# Editing a minibinder against a Sphingomonas UrcA family protein

A tryptophan sits on one strand of the binding site, a surface of strands, loops and a stretch of helix that also carries several arginines. The target is a UrcA family protein from Sphingomonas, possibly a single domain of it, and the binder is a helical miniprotein of 63 residues.

Target sequence: MPPETSGRLRIGAVKLLPIVALTLATTASPVMAQDHVVTLDHRSGSVEARYRGAVMVTHRQIGAVAPGGRASTLRCTWHADLAVTREARGTVGIAASRSFGRDGLFAGSRPGWCDTARRAIADEVASRAGEVDTHLRALAQEDHAPLRAELDRLHAGIGA

Starting binder: SEERLKKMKELLERFKNDPEPKEKADEYFKEMLKILGEGLLSSKEFKVLMEFADYYEKVKAQN

All structures and binding changes here are a computer model's predictions, not laboratory observations. Each mutant is made from, and compared with, the incumbent, the best design so far. Edited positions always belong to the binder.

## Mutant 1

S43, in the binder's third helix, only grazes target G104. What does S43Y do?

Result: The mutant ranks far lower, and the model cannot place it reliably on the target. There may be no room for a ring here.

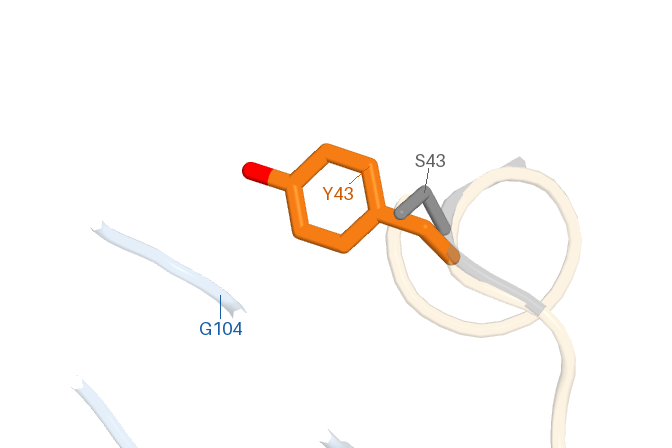
S43Y overlaid on the earlier pose near G104, with the old side chain gray, the new one orange and target residues blue. Dashes in these pictures mark polar contacts in a single prediction; some don't hold up in repeat predictions, and the text doesn't count them.

## Mutant 2

E27, in the second helix, has no lasting contact with the target. Does shortening it with E27D matter?

Result: The edit is computed to be unfavorable, and the binding pose becomes uncertain. The contacts do not explain why.

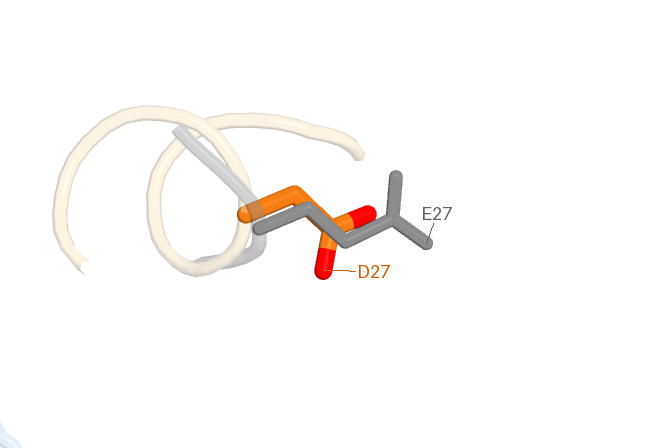
E27D, with no target residue near enough to draw.

## Mutant 3

Loop residue L40 lies against target W78 and R128, while M50, in the third helix, rests on target T77. How does L40F/M50E fare?

Result: Predicted affinity increases, and this becomes the incumbent. F40 keeps leucine's partners and reaches target F106 and E124. E50 forms a salt bridge with target R60 and a hydrogen bond to T77. Binder E38 also pairs with target R110, and binder G39 makes a backbone hydrogen bond with target S109. Fuller packing and complementary charge could both contribute.

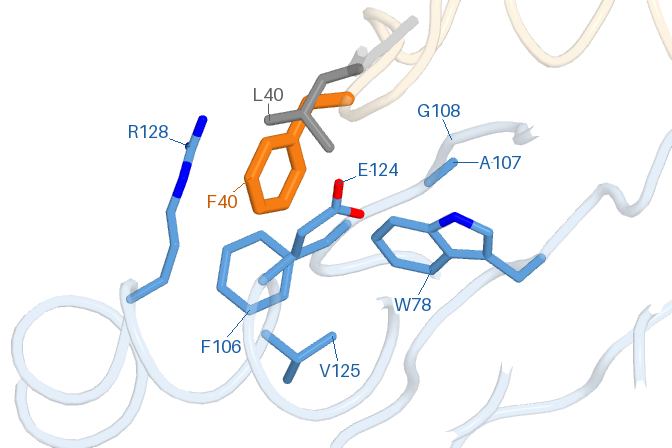
L40F among target W78, F106, E124 and R128.

## Mutant 4

K30 touches target T73, loop residue L36 touches target R75, and E50 bonds to target R60 and T77. What follows from K30R/L36V/E50K?

Result: The calculation strongly disfavors the combination and yields no dependable pose. Putting a positive charge beside R60 is a plausible cause, though the other edits may share the blame.

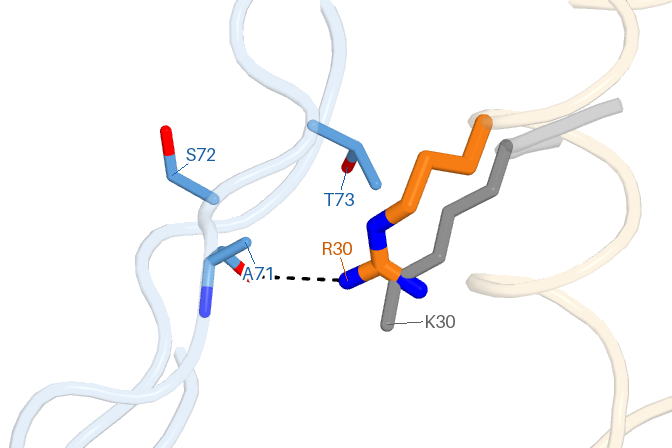
K30R beside target A71, S72 and T73.

## Mutant 5

In the loop, G37 hydrogen-bonds through its backbone to target R75, and F40 nestles among target W78, F106, E124 and R128. What is the effect of G37T/F40H?

Result: This mutant is much less likely to bind, by the model, which finds no convincing placement. Threonine may restrict a backbone that needs glycine's freedom, or histidine may be too polar for the pocket.

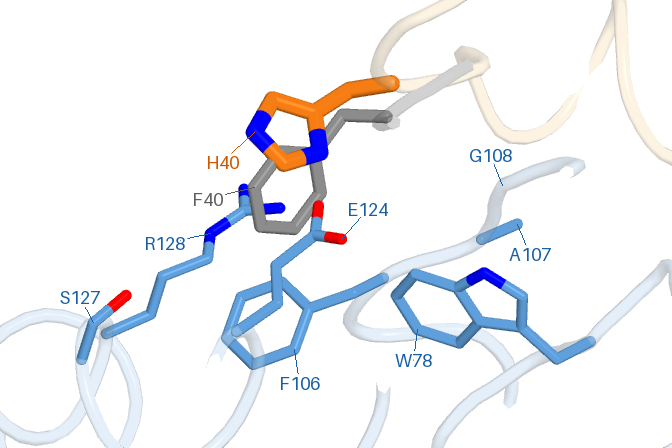
F40H near target W78, F106, E124 and R128.

## Mutant 6

F40 and third-helix F46 both contact target W78, and F46 also meets target H79 and A107. How does F40I/F46N compare?

Result: It ranks far lower, with no trustworthy pose. Removing both rings probably strips too much nonpolar surface from around W78.

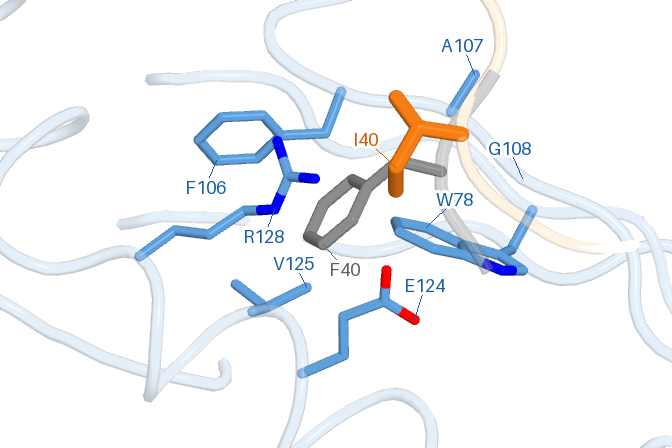
F40I near target W78, F106 and R128.

## Mutant 7

L49, in the third helix, leans on target T77. What happens with the polar replacement L49Q?

Result: Predicted affinity decreases. Q49 still touches T77, but binder L33 loses target T73 and binder E38 loses target P111. Leucine may seat the helix better, with effects that spread along the interface.

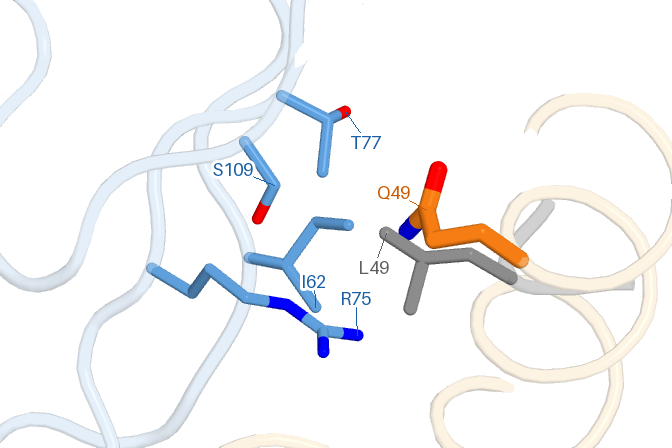
L49Q with target I62, R75, T77 and S109.

## Mutant 8

F29, in the second helix, covers target I62, G63 and T73. How does the smaller, polar side chain of F29N do?

Result: The calculation favors it, making it the new incumbent. N29 touches T73 and hydrogen-bonds to its backbone. Binder D26 gains a hydrogen bond to T73 and binder L33 reaches target P111, while binder K30 and E38 lose contacts. This target loop, with its available polar groups, seems to suit an amide better than a ring.

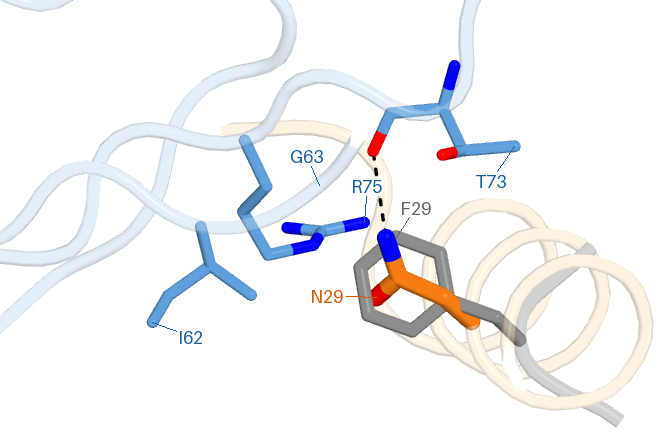
F29N beside target I62, G63, T73 and R75.

## Mutant 9

Along the second helix, E27 has no steady partner, K30 brushes target T73, and L33 contacts target T73, R75 and P111. What comes of E27D/K30Q/L33N?

Result: Predicted affinity increases greatly, and this mutant takes over as incumbent. D27 forms a salt bridge with target R70, Q30 hydrogen-bonds to the backbone of target A71, and N33 bonds to R75 and the T73 backbone. The hydrogen bonds from binder D26 and N29 to T73 disappear. A polar network apparently suits this arginine-flanked loop, though no single edit can be credited. E27D alone was unfavorable in mutant 2, so its effect seems to depend on its neighbors.

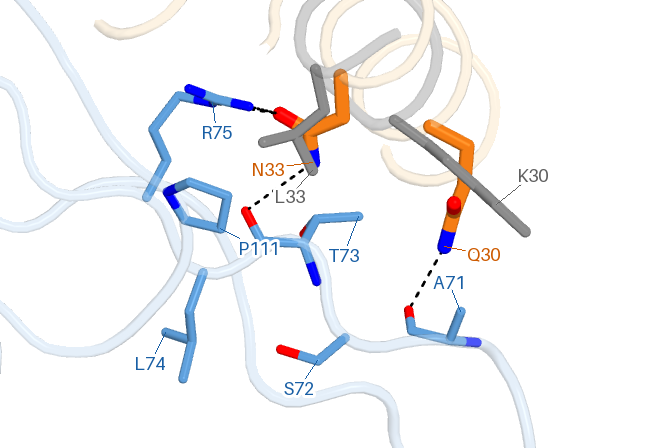
L33N and K30Q along target A71, T73 and R75.

## Mutant 10

F40 and F46 flank target W78, while Y56, in the third helix, skims target A64. Where does F40I/F46W/Y56S rank?

Result: It ranks lower. I40 keeps target W78, E124 and R128 but misses F106. W46 keeps target H79 and A107 but leaves W78, and S56 has no steady partner. A poorer fit around W78 is the likely cost.

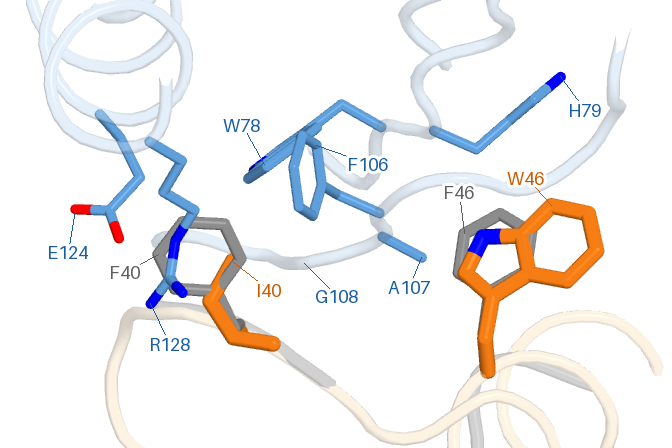
F40I and F46W around target W78, H79 and F106.

## Mutant 11

Loop residue L41 bonds backbone to backbone with target A107 and lies over target G108. A53, in the third helix, touches target I62. What does L41E/A53T do?

Result: The pair is computed to be highly unfavorable, and no reliable pose emerges. Glutamate may disrupt the nonpolar contact over G108, or threonine may crowd I62.

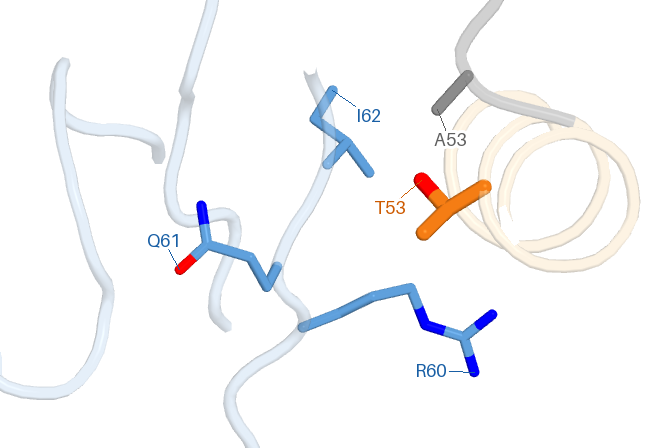
A53T facing target R60, Q61 and I62.

## Mutant 12

F46 sits against target W78, H79 and A107. How does the polar ring of F46H compare?

Result: Predicted affinity is essentially unchanged, and the incumbent stays. H46 still touches H79 and A107 and hydrogen-bonds to target T77 and the W78 backbone. Binder L49 and E50 lose their contacts with T77, so gains and losses may cancel.

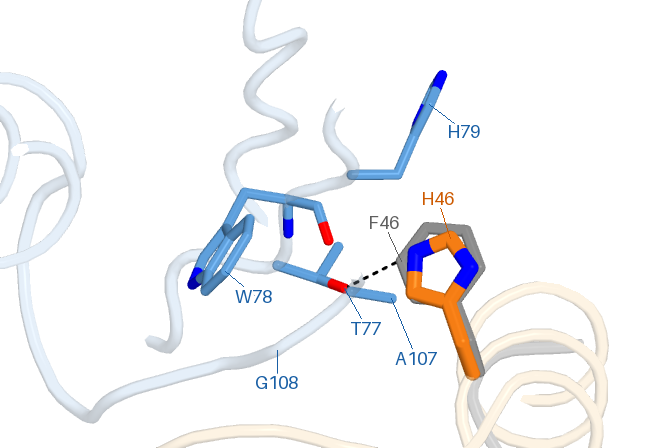
F46H with target T77, W78, H79 and A107.

## Mutant 13

E57, late in the third helix, forms a salt bridge with target R60. What is the outcome of E57Y?

Result: The mutant is less likely to bind, by the model. Y57 hydrogen-bonds to the backbone of target Q61 and touches target I62, and binder Y56 reaches target G63. These contacts apparently do not repay the lost charge pair.

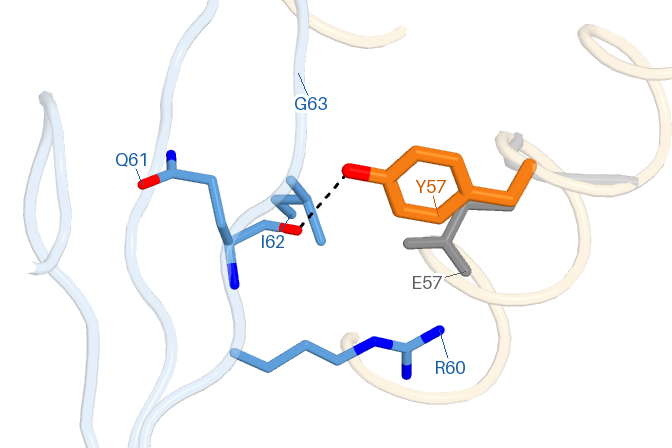
E57Y near target R60, Q61 and I62, with the old binder overlaid on the new pose.

## Mutant 14

N33 hydrogen-bonds to target R75 and the backbone of target T73. What happens with N33F?

Result: Predicted affinity decreases sharply. F33 lies against R75 and target P111 and makes a backbone bond to R75, but the T73 bond is gone. Binder Q30 also loses its bond to target A71, although binder N29 regains one to T73. The ring probably unsettles the polar network.

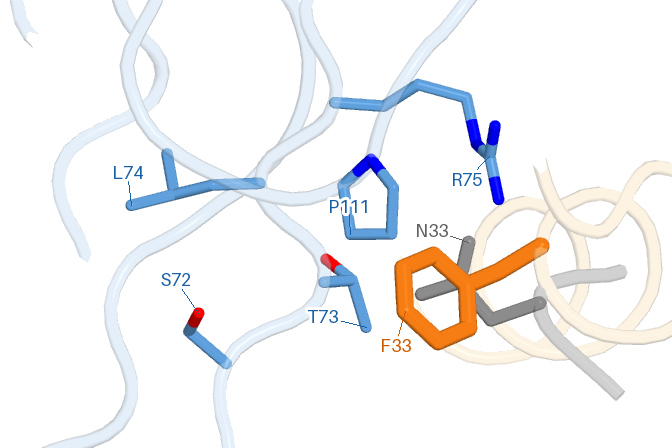
N33F beside target T73, R75 and P111.

## Mutant 15

E50 pairs with target R60 and hydrogen-bonds to target T77. What does E50K do on its own?

Result: The calculation disfavors it. K50 makes only glancing contact with R60, and both bonds are lost. Like charges presumably repel, which also fits mutant 4.

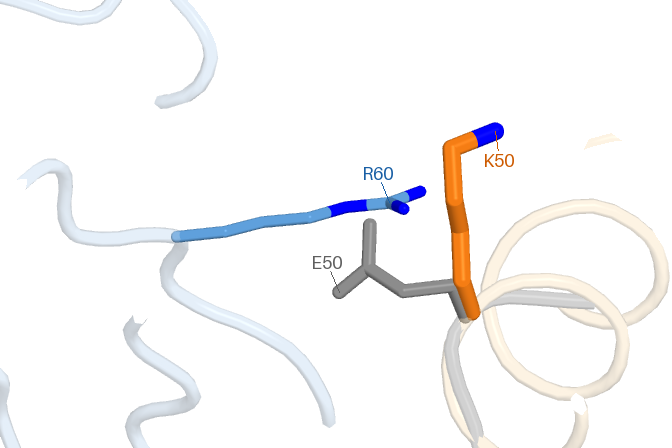
E50K beside target R60, with the old binder overlaid on the new pose.

## Mutant 16

L41 covers target G108 and shares a backbone hydrogen bond with target A107. How does L41S fare?

Result: It ranks far lower. S41 keeps the backbone bond but leaves G108. Contacts shift elsewhere too, with binder Q30 and E50 losing their bonds to target A71 and T77. Leucine's nonpolar bulk appears to steady the interface, consistent with mutant 11.

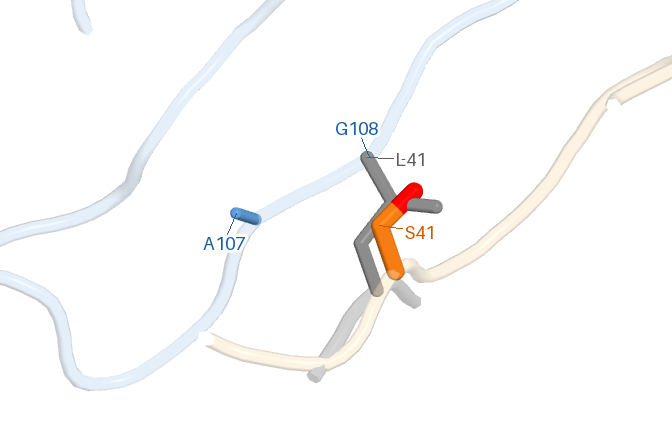
L41S by target A107 and G108, with the old binder overlaid on the new pose.

## Mutant 17

L41 meets target A107 and G108, A53 touches target I62, and E57 pairs with target R60. What follows from L41E/A53R/E57A?

Result: Binding is much less likely, by the model, and the pose is unresolved. Losing the leucine, placing a bulky cation near R60 and removing a salt bridge could each contribute.

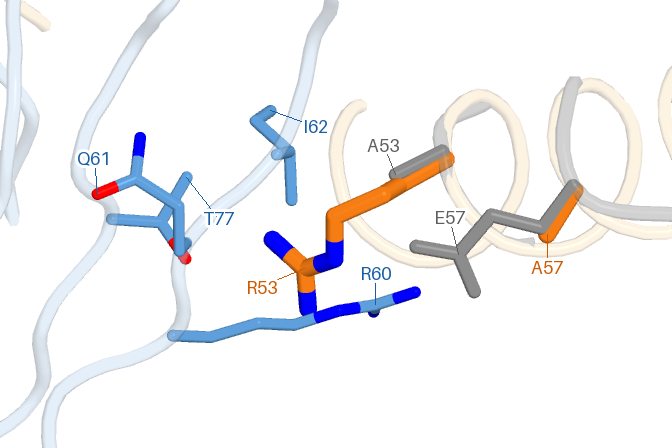
A53R and E57A overlaid on the earlier pose near target R60, Q61, I62 and T77.

## Mutant 18

Q30 bonds to the backbone of target A71, N33 bonds to target T73 and R75, and F46 rests against target W78, H79 and A107. What does Q30K/N33D/F46Y do?

Result: The combination is computed to be unfavorable. D33 makes a salt bridge with R75, and Y46 keeps phenylalanine's contacts while adding a hydrogen bond to H79. However, K30 touches only T73, and the bonds to the A71 and T73 backbones are gone. Those bonds may be worth more than the additions.

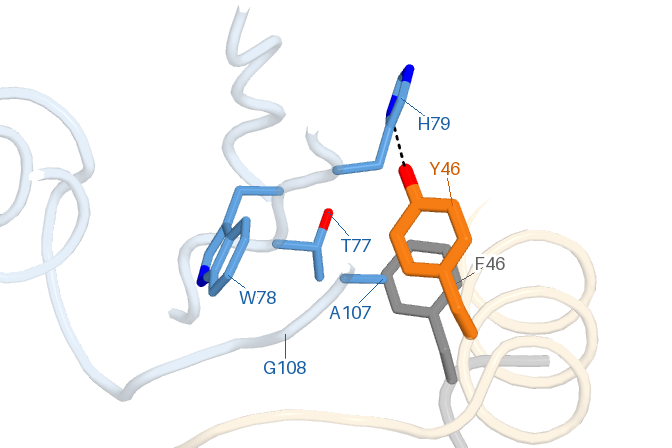
F46Y with target T77, W78, H79 and A107.

## Mutant 19

F40 occupies the pocket by target W78 and F106, and F46 meets W78 and target H79. How does F40Y/F46Q compare?

Result: Predicted affinity decreases greatly. Y40 now touches target G108, and Q46 touches target I62 and T77, so neither reaches W78. Binder L49 and E50 also lose T77. The added hydroxyl, the missing ring or both may displace this part of the binder.

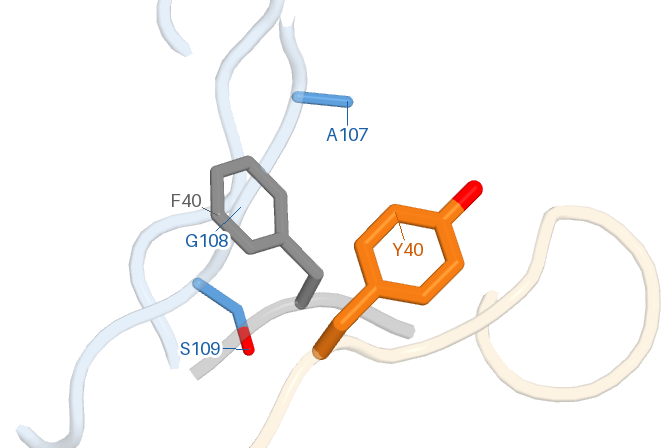
F40Y near target A107, G108 and S109, with the old binder overlaid on the new pose.

## The final design

Mutant 9 is the best overall. It carries E27D/F29N/K30Q/L33N/L40F/M50E, ranks far higher than the start, and has a confidently predicted interface.

Final binder: SEERLKKMKELLERFKNDPEPKEKADDYNQEMNKILGEGFLSSKEFKVLEEFADYYEKVKAQN

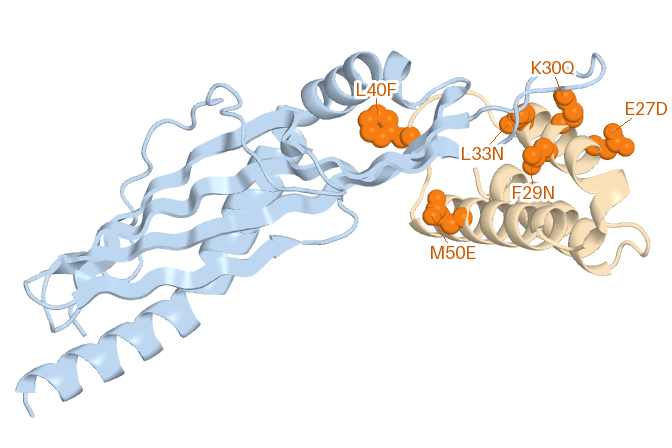
The final complex, with the target pale blue, the binder pale orange and the side chains that differ from the start as orange spheres.

## What the target wants

Around target W78, the predictions favor phenylalanine at binder position 40 and a modestly sized ring at 46, where histidine does about as well as phenylalanine. Leucine is favored at 41, over target G108, and at 49, against target T77. The binder's loop also contributes backbone hydrogen bonds from G37, G39 and L41.

Along the target stretch from R70 to R75, the predictions favor amide side chains at binder positions 29, 30 and 33. Acids match the target's arginines: binder D26 and D27 face R70, E38 faces R110, and E50, D54 and E57 face R60.

The calculations argue against rings at binder positions 29, 33 and 43, a polar residue at 41, and removing or reversing negative charge near target R60. Keeping G37 and A53 is prudent, although their replacements were tested only alongside other edits.